Designing a nanobody against Immunity protein 40

The target is the bacterial Immunity protein 40: MTKEEYLNKHIYQGLKNLNTGFDAPSIYYFSENDFQVILKRVEEKGIGLTGIEPWQNGEYFDVKCFEDYDKLSTNSRWYWKAFEEFCKLNIRDLQFAASFYIPQENLISI

The starting nanobody, numbered sequentially rather than by an antibody scheme, is: EVQLVESGGGVVQPGRSLRLSCAASGFTFSRYYMHWVRQAPGKGLEWIGNIYPKGKSYYNPSLKSLVTISRDDSTNTLYLQMNSLRAEDTAIYYCARSHGAFGFDIDYFDYWGKGTLVTVSS

Folding the sequences together gives this model.
Amino acid sequence: MTKEEYLNKHIYQGLKNLNTGFDAPSIYYFSENDFQVILKRVEEKGIGLTGIEPWQNGEYFDVKCFEDYDKLSTNSRWYWKAFEEFCKLNIRDLQFAASFYIPQENLISI
Amino acid sequence: EVQLVESGGGVVQPGRSLRLSCAASGFTFSRYYMHWVRQAPGKGLEWIGNIYPKGKSYYNPSLKSLVTISRDDSTNTLYLQMNSLRAEDTAIYYCARSHGAFGFDIDYFDYWGKGTLVTVSS
């Protein structure tokens, strides 16, 4: 399956995409609470997260990438730490997008 | 109309440094993620790195020690500084624009320059 099909089936399933047209249609944005679910699913699947990029009011706010924290995008410690740092800002209207690394063996599993 | 025009390519000796420029027009440059990508003869595209709005940069790990990306929003210009050039750095160098998350996926780059050739040869 494609990366997009994998994300829709296993990662994004049942969560509200907040992208109302402020970014490309293929880029999904999630509330802080739903992004916590995204990270739990990423961790359960053992795939990688390469970046976390919150936007605010339809504009870029900040970005954190795995290489700022760890050598491996699949190491869950980095993205839980990075997400915690964003949550500590206490900014309630951040909308979170992420970039992913999906190992080939996950894409060939049906 | 969006335009990206690379310059600064040419023939350079191994071990030298080179700075490439990308002149941007037709859009609000400061709001866009900008990228450098190269293609060596007979090879696929290789992402070099990006620069975000507000100036954070991320690099291909294999090139990180050799390159620096910067931007000047007042002149709508993107730069690539390359140091300690080697024969394998011979390539066409492209600048590209993206809007939105995911500065690592070439599929999201919506406009590309025509490229500038860098030849590293003694």

Every structure and binding outcome here is a computational prediction, and none comes from an assay.

The first mutant changes the binder's Y to K at position 33, Y to G at position 52 and G to Y at position 100. It shows far poorer predicted binding than the starting design, which remains the incumbent, the best design so far. Binder Y33 in CDR1 and Y52 in CDR2 both hydrogen-bond to target E53 and lie against target Y60. The mutant has no reliable pose, so we can only suspect that it misses these rings, or that Y100 crowds the interface.

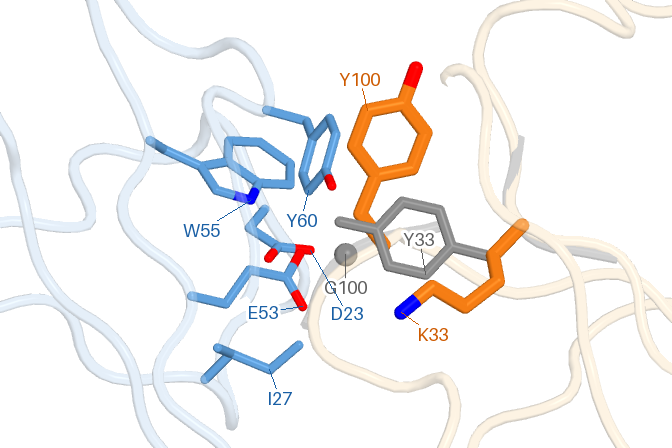
G to Y at position 100 and Y to K at position 33, overlaid on the earlier pose, with old side chains gray, new ones orange and target D23, E53, W55 and Y60 blue. Here and below, any dashes link polar atoms that lie close in one sampled model; the text goes by what most predictions agree on, which may be fewer bonds.

With K to Y at position 56, H to G at position 99 and A to Y at position 101, we'd expect binding to be far weaker than the incumbent's. Binder K56 in CDR2 forms a salt bridge with target D62, which tyrosine cannot reproduce, and the small A101 in CDR3 fits against target E53. The mutant cannot be placed with confidence, leaving the cause open.

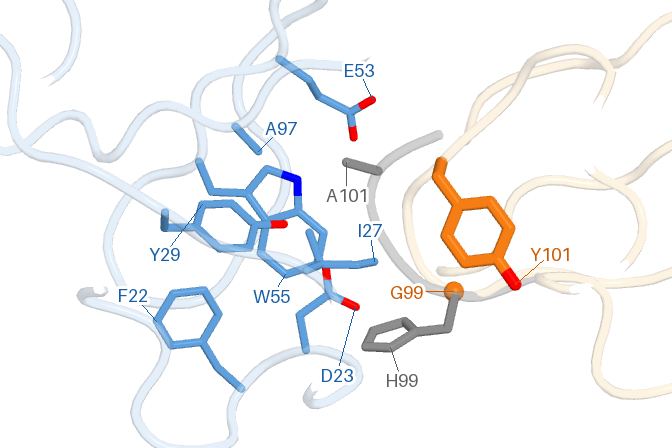
A to Y at position 101 and H to G at position 99, overlaid on the earlier pose near target D23, I27 and E53.

Three CDR3 edits follow: H to K at position 99, G to Q at position 103 and F to R at position 104. Predicted binding strength seems higher than for the incumbent, and all three are carried forward. Position 104 trades packing against target C65 for a salt bridge with target E67, while K99 and Q103 only graze the surface. Binder F102 also gains contact with target V63. Charge pairing plausibly helps, though no edit is isolated.

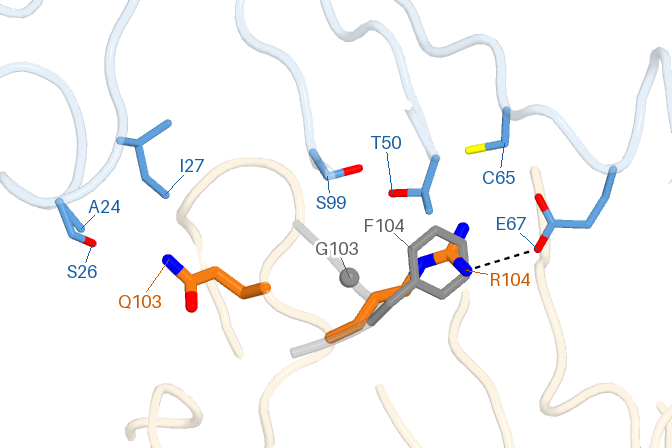
F to R at position 104 and G to Q at position 103, with target S26, I27, C65 and E67.

Following R to G at position 31, R to Y at position 104 and Y to R at position 108, this binder is predicted to hold the target far less tightly, so the edits are dropped. Binder R31 and R104 lose their salt bridges to target E59 and E67. R108 finds a new one with target D23, but in a different pose, and this apparently fails to compensate.

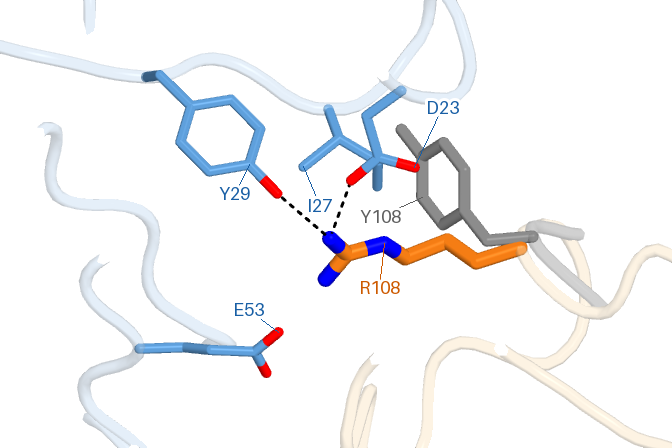
Y to R at position 108 near target D23, I27 and Y29, with the old binder overlaid on the new pose.

The mutant with Y to F at position 52, A to F at position 101 and F to T at position 102 shows far poorer modelled binding and is discarded. The incumbent's F102 spreads across target G51 to E53, V63 and A97 to S99, whereas T102 just hydrogen-bonds to target S99. F101 covers part of that surface but loses alanine's backbone hydrogen bond to target D23. F52 shifts from target Y60 toward C65. Any of these could contribute.

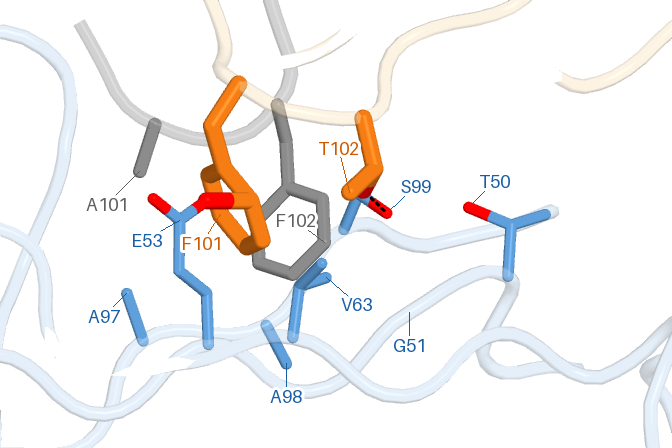
F to T at position 102 and A to F at position 101, with target E53, A97, A98 and S99.

For F to A at position 102 alone, we'd expect binding on par with the incumbent's, and the incumbent stays. The ring's broad packing disappears, but the backbone hydrogen bond to target E53 survives, and binder Y33 gains contact with target Y60. A side chain can evidently touch a lot of surface while adding little net benefit.

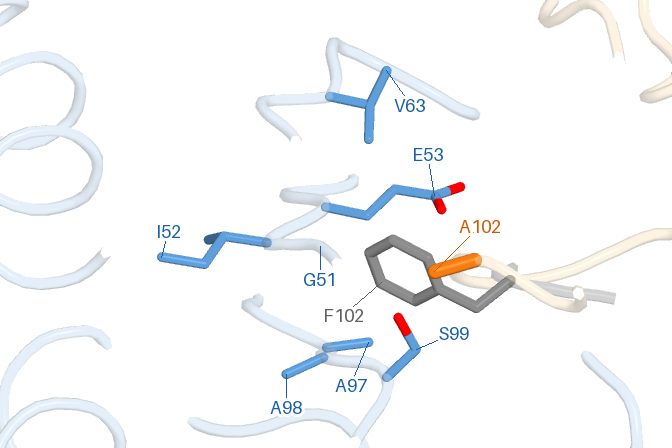
F to A at position 102, with target G51, E53, V63 and S99.

With Y to W at position 52, F to L at position 102 and Y to F at position 108, computed binding strength seems far lower than for the incumbent, and nothing is kept. No dependable pose emerges. Tryptophan may be too bulky where binder Y52 meets target Y60 and V63, but the edits cannot be separated.

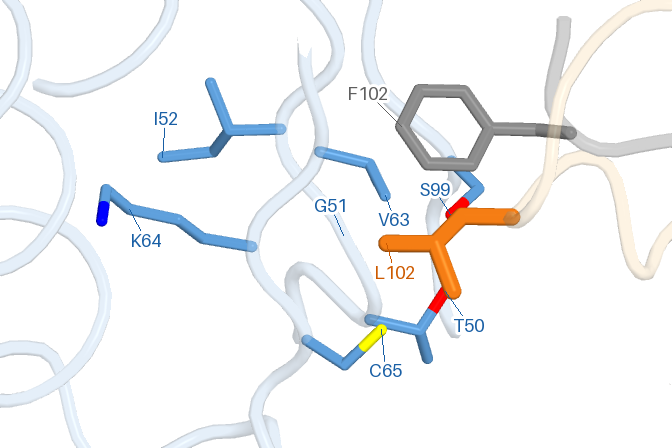
F to L at position 102, with target T50, V63, C65 and S99.

Following F to L at position 109, this binder is expected to bind more tightly, and it becomes the incumbent. Neither residue at this CDR3 position makes steady contact with the target. Elsewhere, binder Q103 and R104 gain hydrogen bonds to the backbones of target A98 and T50, respectively, while F102 loses its packing against target G51 to E53. The edit probably acts indirectly, by changing how the loop sits.

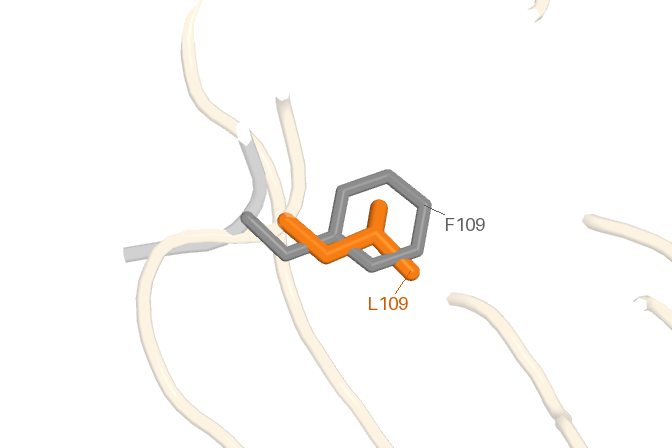
F to L at position 109, with no target residue close enough to draw.

Changing F to L at position 102, Q to G at position 103 and R to F at position 104 gives far poorer predicted binding, so the incumbent stands. There is no trustworthy pose to inspect. The edits do remove the binder side chains that reach target A98, T50 and E67, which may leave CDR3 poorly anchored.

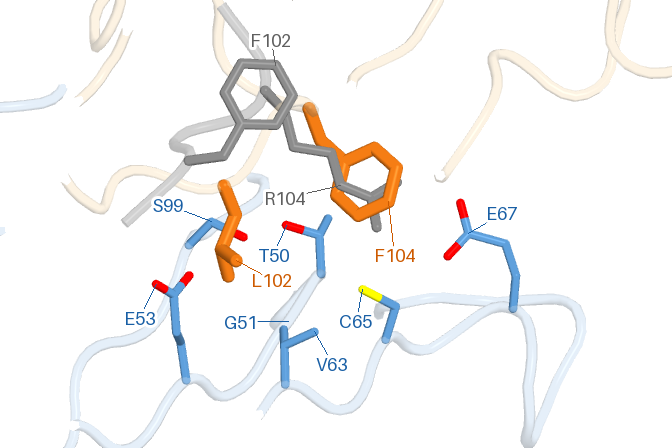
F to L at position 102 and R to F at position 104, with target T50, E53, C65 and E67.

For F to A at position 102, now alongside L109, we'd expect binding to be weaker than the incumbent's, and the mutant is set aside. The backbone still bonds to target E53, but binder A101 loses contact with target I27 and R104 loses its hydrogen bond to target T50. The same edit is neutral alongside F109, so its effect appears to depend on the surrounding residues.

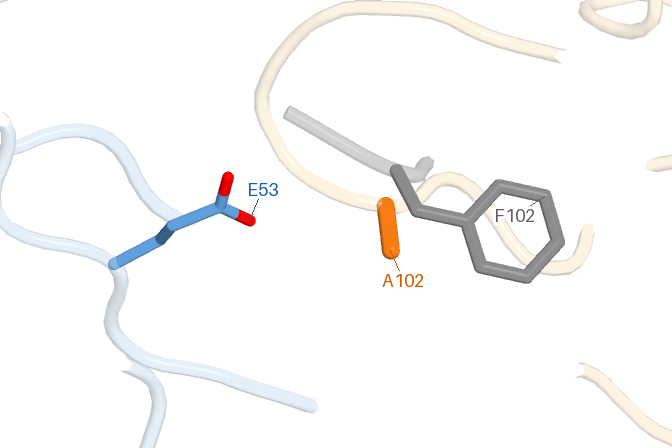
F to A at position 102, beside target E53.

With R to K at position 31, K to R at position 56 and Y to I at position 108, modelled binding strength seems far lower than for the incumbent, which stays. K31 preserves the salt bridge to target E59, but R56 pairs with target D68 instead of D62, and binder Y58 stops resting against that D68. Position 108 also loses contact with target I27. Preserving charge does not guarantee the same partners.

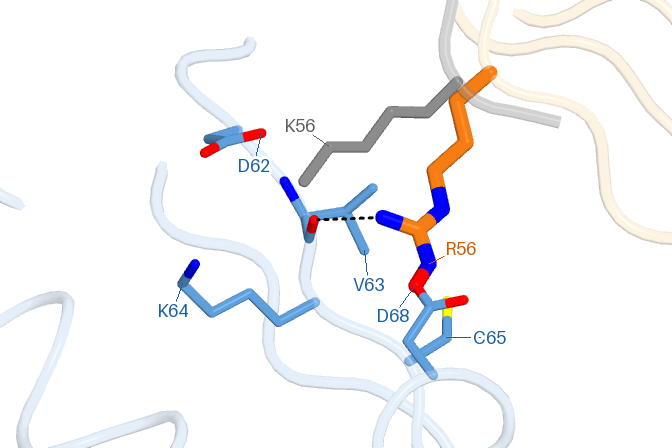
K to R at position 56, with target D62, V63 and D68.

Following Y to V at position 33, K to P at position 99 and A to L at position 101, this binder is predicted to bind less tightly and is not kept. V33 gives up the hydrogen bonds to target E53 and W55. L101 reaches target A97 and A98 but loses the backbone hydrogen bond to target D23, and binder R104 loses its bond to target T50. Rigid proline or bulkier leucine may distort CDR3.

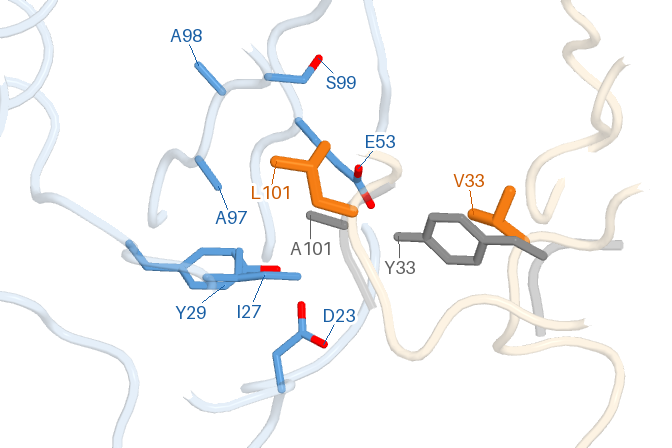
A to L at position 101 and Y to V at position 33, with target D23, E53, A97 and A98.

The mutant with only Y to I at position 52 shows far poorer computed binding and is dropped. Tyrosine lies against target Y60 and V63, which isoleucine scarcely reaches. Nearby, binder K54 loses its contacts with target Y60 and F61. The shorter, branched side chain seems unable to keep CDR2 seated in the same way.

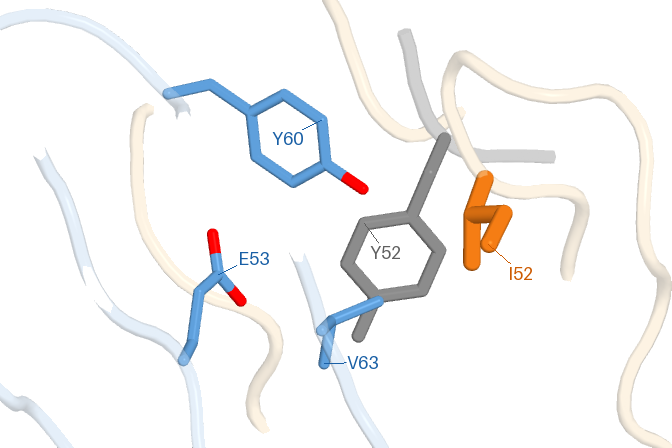
Y to I at position 52, with target E53, Y60 and V63.

For Y to A at position 33, Q to G at position 103 and R to F at position 104, we'd expect binding far weaker than the incumbent's, and none is retained. A33 and G103 make no lasting target contact. F104 settles against target T50, C65 and F66 but cannot pair with target E67. That packing, plus a new salt bridge from binder D105 to target K3, appears a poor substitute for the lost polar contacts.

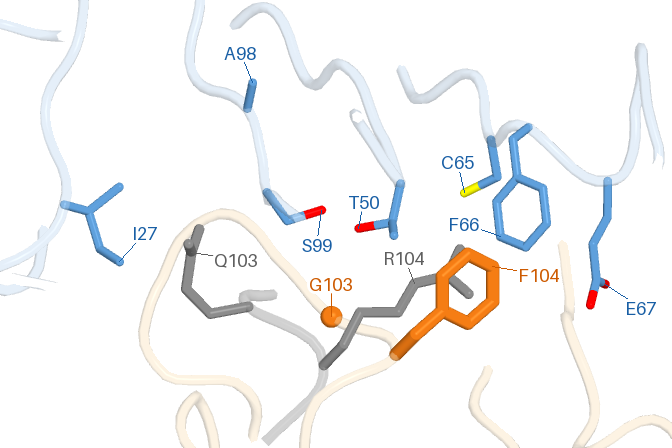
R to F at position 104 and Q to G at position 103, with target T50, F66, E67 and A98.

With K to P at position 99, A to L at position 101 and R to F at position 104, predicted binding strength seems far lower, and the incumbent holds. The pose is too uncertain to interpret. The earlier mutant with P99 and L101 suffers less, hinting that R104 matters, although the two also differ at binder position 33.

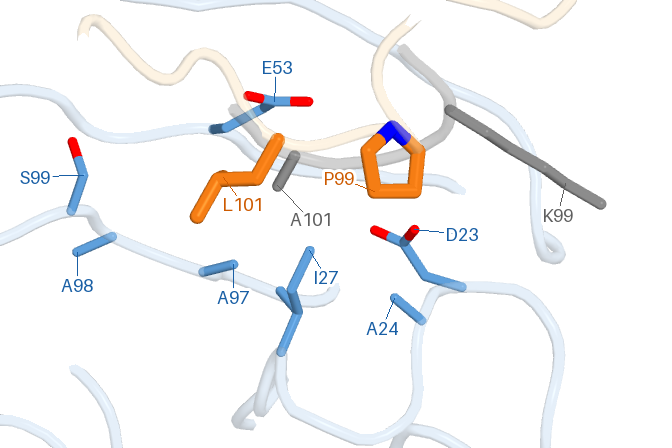
A to L at position 101 and K to P at position 99, with target D23, A24, I27 and E53.

Following Q to S at position 103 alone, this binder is expected to bind far less tightly, so glutamine stays. Q103 hydrogen-bonds to the backbone of target A98 and leans on target S99, and serine does neither. Binder R104 also loses its bond to target T50. Both side chains are polar, so glutamine's longer reach is probably what counts.

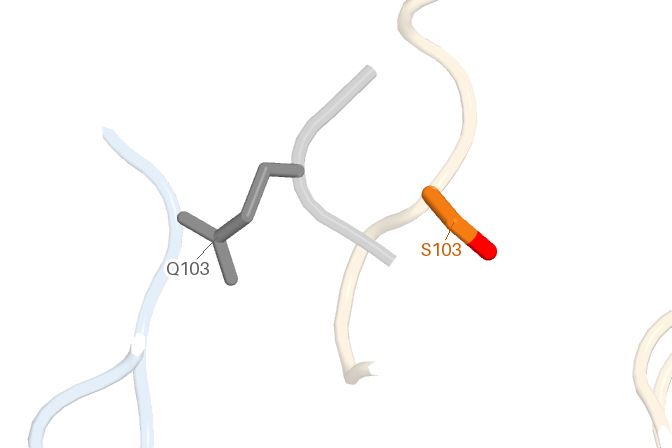
Q to S at position 103, with the old binder overlaid on the new pose and no target residue near enough to draw.

The mutant with Y to S at position 33, K to R at position 56 and Q to S at position 103 shows far poorer predicted binding and is discarded. This time R56 keeps lysine's bonds to target D62 and V63. S33 has no steady partner, and S103 merely brushes target S99. Given its effect alone, the edit at position 103 could account for the decline.

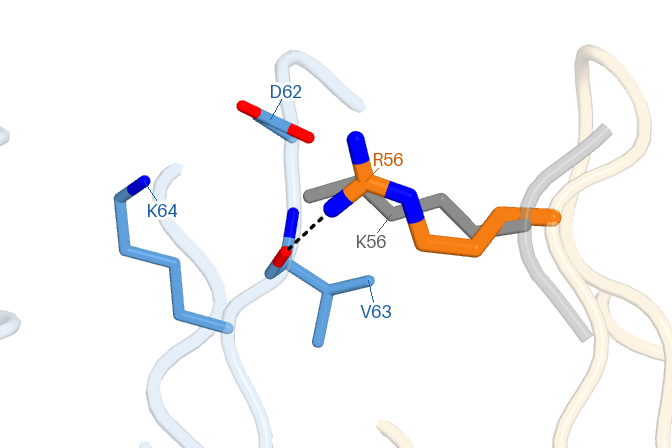
K to R at position 56, with target D62, V63 and K64.

For Y to R at position 52, we'd expect binding far weaker than the incumbent's, and tyrosine stays. R52 forms a salt bridge with target D62 and a hydrogen bond to the backbone of target V63, but binder K56 loses those very bonds and turns to target D68. Contact between position 52 and target Y60 is lost too. The arginine seems to compete with its neighbour for partners already satisfied.

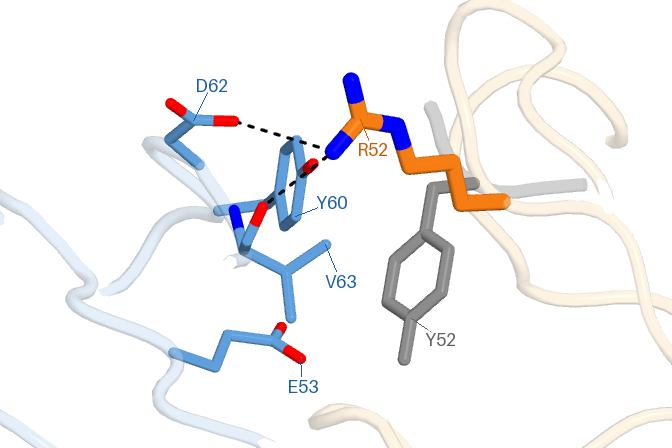
Y to R at position 52, with target Y60, D62 and V63.

With R to S at position 31, Y to V at position 33 and F to A at position 102, computed binding strength seems higher than for the incumbent, and all three are kept. S31 and V33 give up their predecessors' contacts with target E59, E53, W55 and Y60, while A102 keeps the backbone bond to target E53. Binder Y52 now hydrogen-bonds to that glutamate, and K99 rests against target D23. Smaller side chains may let the loops settle differently, but V33 and A102 each also appear in less successful mutants, so the credit belongs to the combination.

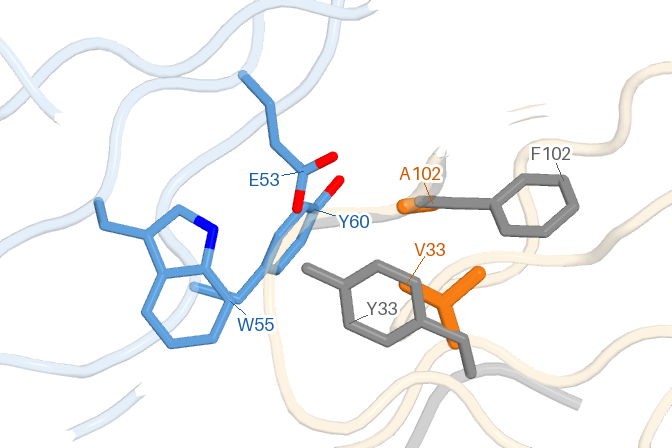
Y to V at position 33 and F to A at position 102, with target E53, W55 and Y60.

This mutant is the best design overall, predicted to bind far better than the start and with a confidently modelled interface. It carries S31, V33, K99, A102, Q103, R104 and L109: EVQLVESGGGVVQPGRSLRLSCAASGFTFSSYVMHWVRQAPGKGLEWIGNIYPKGKSYYNPSLKSLVTISRDDSTNTLYLQMNSLRAEDTAIYYCARSKGAAQRDIDYLDYWGKGTLVTVSS

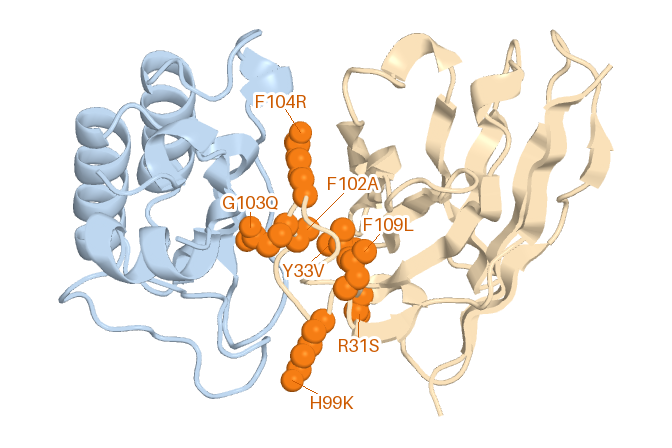
The final complex, with the target pale blue, the binder pale orange and side chains that differ from the start as orange spheres.

The predictions favor a binder that meets this acidic site with CDR2 and CDR3. In CDR2, they favor tyrosine at position 52, whose ring lies against target Y60 and V63 and which hydrogen-bonds to target E53. Lysine at position 56 pairs with target D62, and the never-edited binder Y58 covers target C65, E67 and D68.

In CDR3, they favor small residues at positions 100 to 102, whose backbones bond to target D23, Y29 and E53. Next come long polar side chains: glutamine at 103 to reach the backbone of target A98, and arginine at 104 to pair with target E67. Leucine at 109 helps without steadily touching the target, while small residues at 31, 33 and 102 are supported only as a set.

The clearest things to avoid are replacing binder Y52 and shortening Q103. Bulky residues at 101 and aromatics in place of R104 also fare poorly, though only tested alongside other edits. Even on this acidic surface, the predictions disfavor an added positive charge that takes over a neighbour's partner.